Q: The starting design is an antibody Fv aimed at the ATPase subunit of a phage terminase from Salmonella enterica I.

Target: MAKYSDELKEAARTLYIKSWTPKDIAQELNIPPRTIYHWADVGKWASLLPVESVENVIARRIDPCC

Starting design: VH: QVQLQESGPGLVKPSETLSLTCTVSGGSISGNYIYWGWIRQPPGKGLEWIGSIDSSGSTNYNPSLKSRVTISVDTSKNQFSLKMNSMTAADTAVYYCARILELLLPSYGGSYLTMFGYWGQGTLVTVSS VL: QSALTQPPSVSGAPGQRVAISCTGSSANIGGGGSVHWYQQLPRTAPKLLIYGNSNRPSGVPDRFSGSQSGTSASLVITGLQPEDEADYFCQSFDPSSGALVFGTGTKVTVL

Here is the predicted structure of the unmutated complex.
Amino acid sequence: MAKYSDELKEAARTLYIKSWTPKDIAQELNIPPRTIYHWADVGKWASLLPVESVENVIARRIDPCC
Amino acid sequence: QVQLQESGPGLVKPSETLSLTCTVSGGSISGNYIYWGWIRQPPGKGLEWIGSIDSSGSTNYNPSLKSRVTISVDTSKNQFSLKMNSMTAADTAVYYCARILELLLPSYGGSYLTMFGYWGQGTLVTVSS
Amino acid sequence: QSALTQPPSVSGAPGQRVAISCTGSSANIGGGGSVHWYQQLPRTAPKLLIYGNSNRPSGVPDRFSGSQSGTSASLVITGLQPEDEADYFCQSFDPSSGALVFGTGTKVTVL
């Protein structure tokens, strides 16, 4: 039985995709951290994170300097 | 955990400029979907949003106050600030800083979840000669 | 621009039900701005009570509930307790202007 709404789960997932930690999401939405970890595991939220190449990371470091 | 604390003078003379700073501790002022706001409450009255700012310096202001308000952010000090010109007795209020979460939720027809999750304790500003 | 409209006060005896209305417009509540509710105990900062129309943070008693329909929202307190005596504010958002808007506030008195 779902204790939390699907809307709340979507809010948590939206934050997760933008690299919020489960602890910070839990604090912001006032939900137990274990629930966020569980949702992320079942929903495979880690597969939704942006993939960055080494080239992209290096380019960002250079761009801020000059 | 994130905490907010207002600082500044509690007394301002009519026509002068109010200057308040909010210091953020227990977390970074930078963050996706996070905005920082100022709200005021005249004694015994309701809450009025003054304006908000993100860590890049992008601002939104209450249209009724926009001509006299400037909000700024200093990410290196983890602070954001309010200046309000031309103060009058009507501006006497408790001033709060707050952290705002703003999400657009596509599954619900593009509804906005925009809320004040964390508040400072408030500081009374009295405008008196 | 305009504040969301709330009744100035409501009252009830302990154990009773009270409801607080929050009336907005097509620009805010009706335009996709979710409704949030704050409880303000005497001499304290407001505290988030209900968010996203109906979500209750953990630690908020289940006697508090929220709903939204059209351009209006409602906060309901069942089983009213003396500690519920406070000011209550609704709040929404106008997506087209970016304005955050509070309700006029409701004082709940426990008789």

How does it sit on the target?

A: It has no reliable placement. All structures and binding effects here are computed rather than measured. Residues are numbered sequentially along each chain, not by an antibody scheme.

Q: What does heavy-chain Y108D, in CDR-H3, do?

A: It is predicted to weaken binding. An aromatic ring gives way to a short acid, but neither version has a dependable pose, so contacts cannot explain the loss.

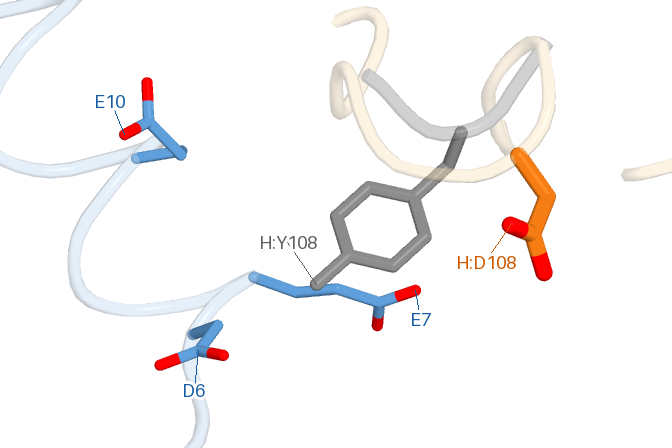
Heavy-chain Y108D, with the old side chain gray, the new one orange, and target Asp6, Glu7 and Glu10 blue. The close-ups each come from a single predicted structure, whose polar contacts are dashed; the text goes by what most predictions agree on, which may be fewer bonds.

Q: And alanine there, heavy-chain Y108A?

A: Computed binding is about the same, and the pose remains uncertain. Since the ring is dispensable at this stage, aspartate's cost may come from its charge.

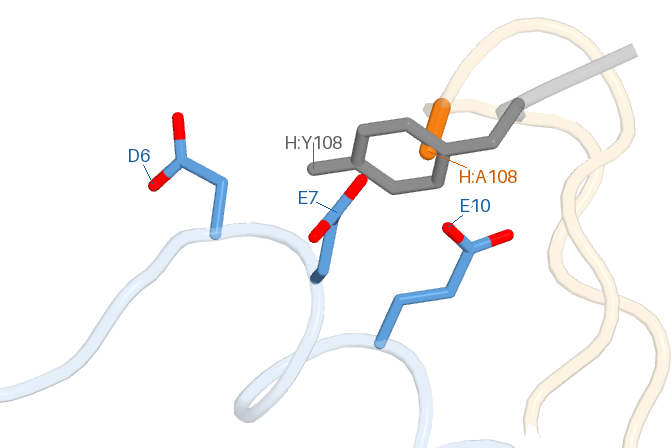
Heavy-chain Y108A with target Asp6, Glu7 and Glu10.

Q: What about light-chain N55A, in CDR-L2?

A: It is computed to be neutral. Removing the amide leaves the placement unresolved, and the starting sequence remains the working design.

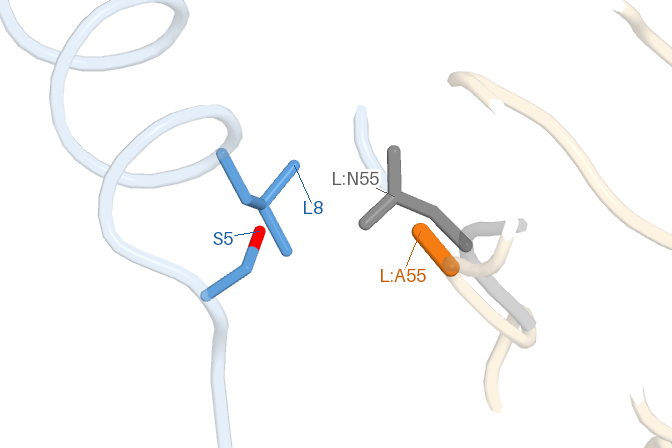
Light-chain N55A with target Ser5 and Leu8.

Q: How does heavy-chain Y33G, in CDR-H1, fare?

A: Computed binding goes up sharply, and this mutant becomes the working design. The antibody now takes a defined pose, with its Gly33 just grazing target Lys18. Glycine offers almost no contact, so it probably helps by removing obstructive bulk or letting the loop bend differently.

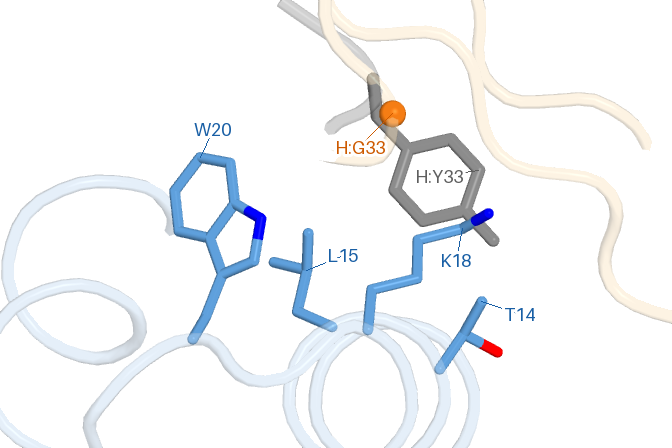
Heavy-chain Y33G with target Thr14, Leu15, Lys18 and Trp20.

Q: From there, what does heavy-chain L101I+P106D do in CDR-H3?

A: The pair is predicted to weaken binding greatly. In the working design, heavy-chain Leu101 rests against target Trp20 and Glu28, while heavy-chain Pro106 skims target Glu10. The mutant has no settled pose. Altered branching, lost proline rigidity or an acid near Glu10 could each be responsible.

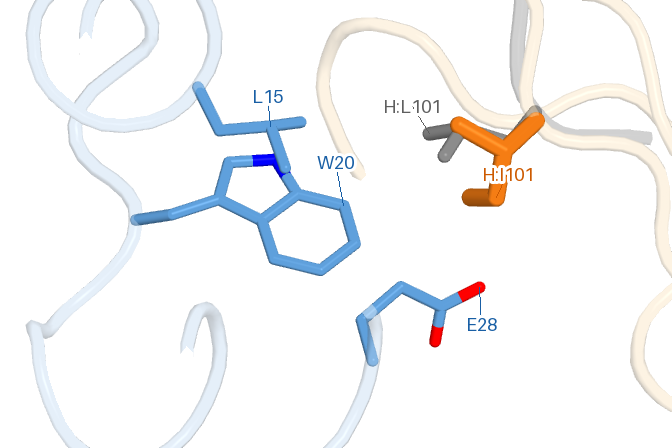
Heavy-chain L101I with target Leu15, Trp20 and Glu28.

Q: And heavy-chain R99Q, in the same loop?

A: Computed binding drops steeply. Heavy-chain Arg99 forms a salt bridge with target Glu28, which neutral glutamine cannot reproduce. The pose becomes uncertain, suggesting that this charge pair anchors the antibody.

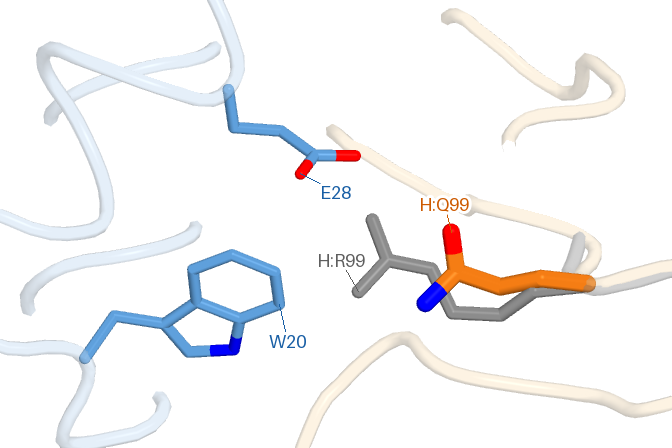
Heavy-chain R99Q laid onto the earlier pose, with target Trp20 and Glu28.

Q: What happens with heavy-chain S107Y, also in CDR-H3?

A: Predicted binding hardly moves, so serine stays. Both residues hydrogen-bond to target Glu10 through their backbone. Tyrosine trades serine's additional hydrogen bond for packing against that glutamate, apparently an even exchange.

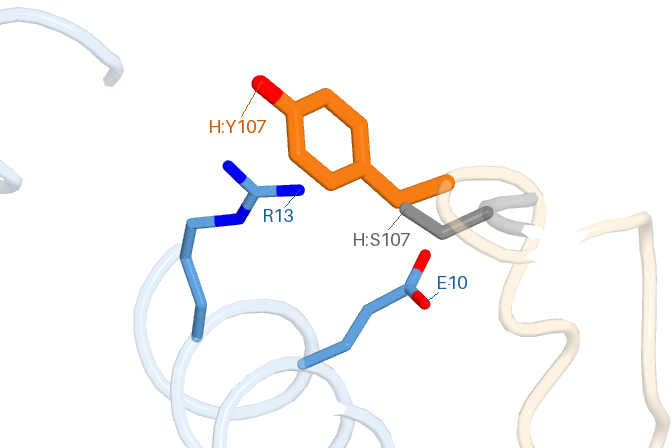
Heavy-chain S107Y with target Glu10 and Arg13.

Q: What about light-chain Y51D+S58P?

A: It is computed to be strongly unfavorable. The framework's Tyr51 lies against target Leu8 and Leu29 and hydrogen-bonds to the Leu29 backbone, whereas Ser58 of CDR-L2 only brushes target Asn30. The mutant cannot be placed reliably. Aspartate is a poor partner for leucines, though proline may also distort the loop.

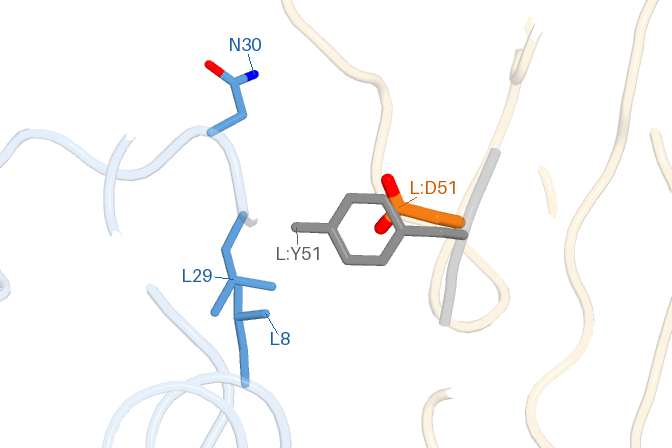
Light-chain Y51D laid onto the earlier pose, with target Leu8, Leu29 and Asn30.

Q: And heavy-chain L105S + light-chain N55V?

A: Together they are predicted to diminish binding greatly. In CDR-H3, Leu105 covers target Glu7, Glu10 and Ala11, while serine scarcely reaches Glu10. Heavy-chain Leu103, Ser107 and Tyr108 also lose contacts with target Lys18, Glu10 and Asp6, respectively. The light-chain valine nestles against target Tyr4 and Leu8, where asparagine only grazes Leu8, but that seems too little to offset a loosened CDR-H3.

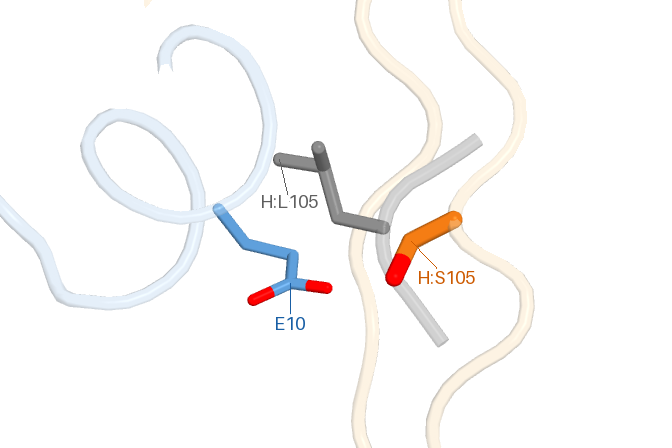
Heavy-chain L105S with target Glu10, the old binder laid onto the new pose.

Q: What does heavy-chain L104N do?

A: It is predicted to strengthen binding and joins the working design. Either residue at this CDR-H3 position makes only glancing contact with target Thr14, so the contacts do not explain the gain. A polar amide may simply suit a spot with little to pack against.

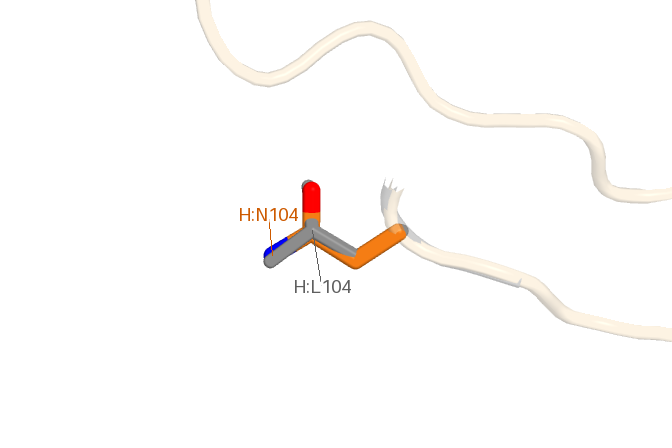
Heavy-chain L104N, with no target residue near enough to draw.

Q: How about heavy-chain Y118K, at the base of CDR-H3?

A: Computed binding goes down. Tyrosine lightly touches target Glu28, and lysine, despite its complementary charge, finds no lasting partner on the target.

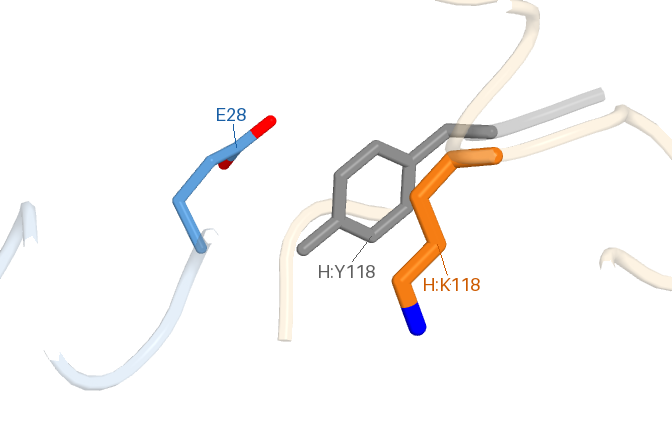
Heavy-chain Y118K with target Glu28.

Q: What comes of heavy-chain N32G+S107Y?

A: The pair is predicted to boost binding, and both mutations are carried forward. In CDR-H1, glycine gives up asparagine's packing on target Lys18 and its hydrogen bond to that residue's backbone, but keeps its own backbone bond to target Trp20. Heavy-chain Tyr107 again swaps a side-chain hydrogen bond for packing on target Glu10, and heavy-chain Gln1 gains a hydrogen bond to target Gln27. The earlier neutrality of S107Y hints that glycine's flexibility matters, but N32G is not seen alone.

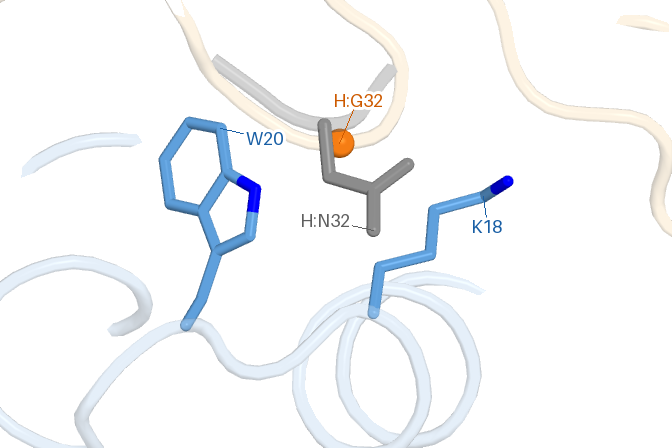
Heavy-chain N32G with target Lys18 and Trp20.

Q: And heavy-chain Y118N?

A: Computed binding is essentially unchanged, and tyrosine stays. Asparagine loses the faint contact with target Glu28 just as lysine does, so lysine's penalty probably reflects its own charge or length.

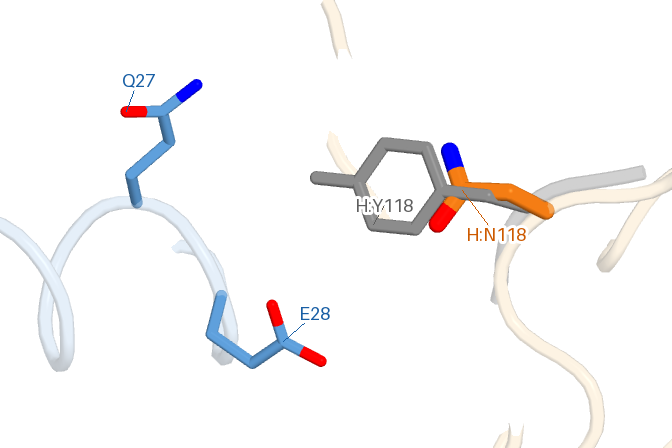
Heavy-chain Y118N with target Gln27 and Glu28.

Q: What does heavy-chain I34Y do in CDR-H1?

A: It is computed to be highly unfavorable. Isoleucine leans on target Trp20, and tyrosine keeps that contact while adding packing and a hydrogen bond to target Glu28. However, heavy-chain Gln1 and Gly32 lose their hydrogen bonds to target Gln27 and Trp20, and heavy-chain Leu103 leaves target Lys18. The larger ring seems to push the surrounding interface out of position.

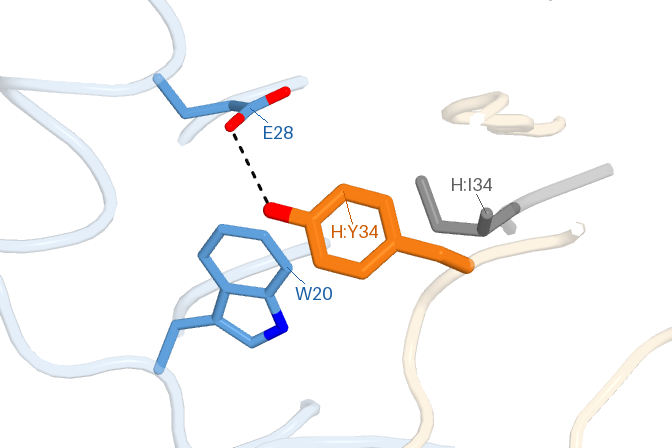
Heavy-chain I34Y with target Trp20 and Glu28.

Q: How does heavy-chain L101R+Y108Q turn out?

A: Predicted binding falls a long way. In the working design, the leucine sits against target Trp20 and Glu28, and the tyrosine against target Asp6 and Glu10. With both replaced by flexible polar side chains, no clear pose remains, and the blame cannot be divided.

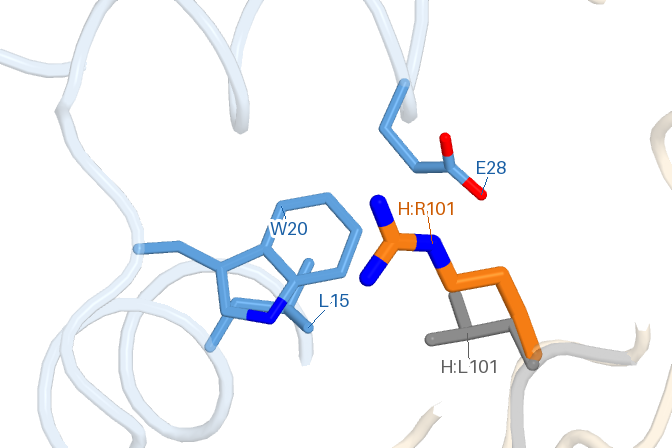
Heavy-chain L101R laid onto the earlier pose, with target Leu15, Trp20 and Glu28.

Q: And heavy-chain L101F+Y108F?

A: This too is predicted to weaken binding greatly. Both side chains are hydrophobic, yet the pose is again unresolved. Phenylalanine may be too bulky beside target Trp20, though the missing tyrosine hydroxyl could also matter.

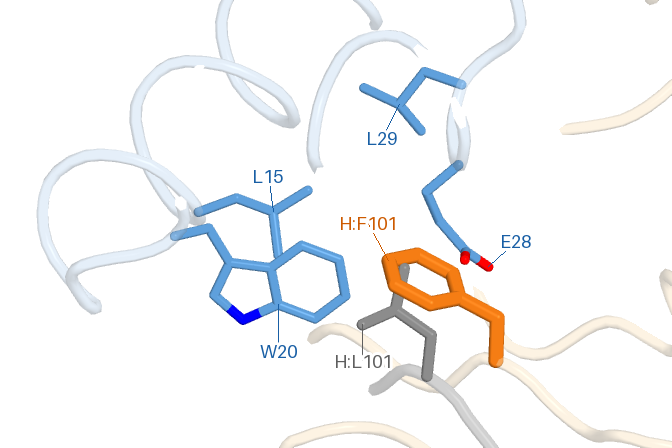
Heavy-chain L101F with target Leu15, Trp20, Glu28 and Leu29.

Q: Back in CDR-H1, what does heavy-chain G33E do?

A: Computed binding goes down sharply. Where glycine hardly meets target Lys18, glutamate forms a salt bridge with it, packs against it and target Leu15, and hydrogen-bonds to target Trp20. Light-chain Asn55 and Pro57 also gain contacts with target Ser5 and Asn30. Yet Trp20 loses its hydrogen bond with heavy-chain Gly32 and its packing with heavy-chain Leu101, and heavy-chain Gln1 parts from target Gln27. Like the original tyrosine, glutamate probably crowds a spot where the loop needs to lie close.

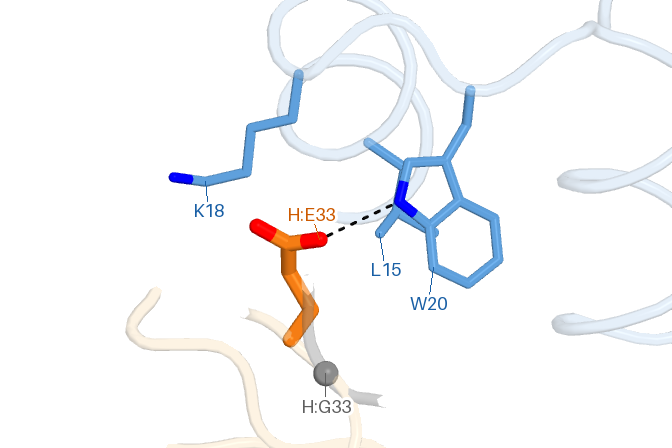
Heavy-chain G33E with target Leu15, Lys18 and Trp20.

Q: What about heavy-chain L101V?

A: Computed binding holds about level, and leucine stays. Valine still meets target Trp20 but no longer reaches Glu28, suggesting that the tryptophan contact matters more. Valine also branches like isoleucine, so branching alone is unlikely to explain the L101I+P106D result.

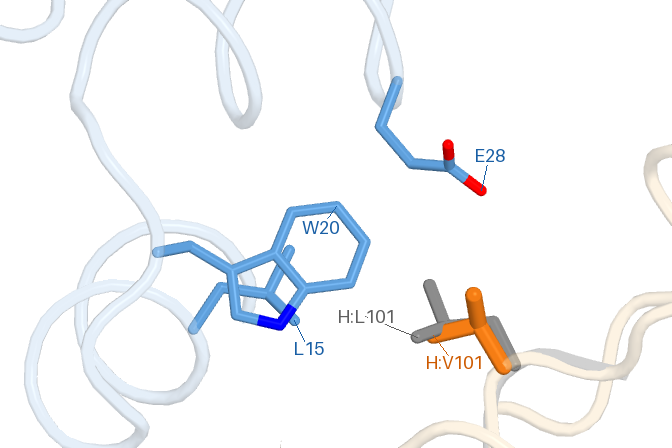
Heavy-chain L101V with target Leu15, Trp20 and Glu28.

Q: Which design comes out best overall?

A: The one carrying heavy-chain N32G+Y33G+L104N+S107Y, with the light chain unchanged. It is predicted to bind far better than the start, through a confidently modelled interface.

Final design: VH: QVQLQESGPGLVKPSETLSLTCTVSGGSISGGGIYWGWIRQPPGKGLEWIGSIDSSGSTNYNPSLKSRVTISVDTSKNQFSLKMNSMTAADTAVYYCARILELNLPYYGGSYLTMFGYWGQGTLVTVSS VL: QSALTQPPSVSGAPGQRVAISCTGSSANIGGGGSVHWYQQLPRTAPKLLIYGNSNRPSGVPDRFSGSQSGTSASLVITGLQPEDEADYFCQSFDPSSGALVFGTGTKVTVL

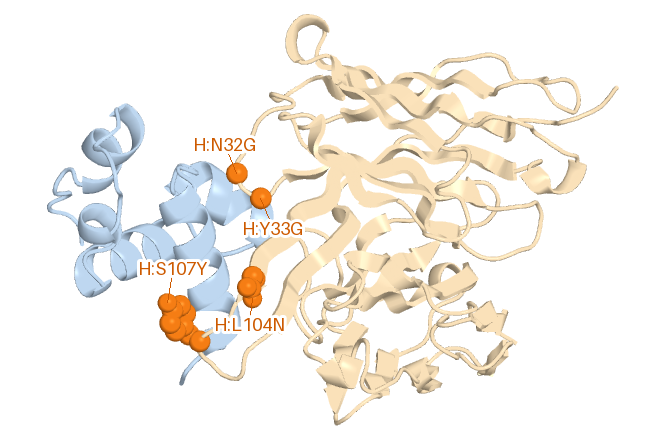
The whole final complex, with the target pale blue, the binder pale orange and the side chains that differ from the start as orange spheres.

Q: What does this target want from a binder?

A: The predictions favor a compact CDR-H1 beside target Lys18 and Trp20, above all glycine at heavy-chain position 33, with isoleucine rather than tyrosine at 34. In CDR-H3, they favor Arg99 paired with target Glu28, leucine or valine at 101 against target Trp20, and polar asparagine at 104. Heavy-chain Leu103, Leu105, Tyr107 and Tyr108 supply packing along the target helix from Asp6 to Lys18, while light-chain Tyr51 covers target Leu8 and Leu29.

They disfavor removing the arginine's charge, and combinations that put small polar residues at heavy-chain 105 or light-chain 51. They also disfavor added bulk near target Trp20, even when it brings a new hydrogen bond or salt bridge.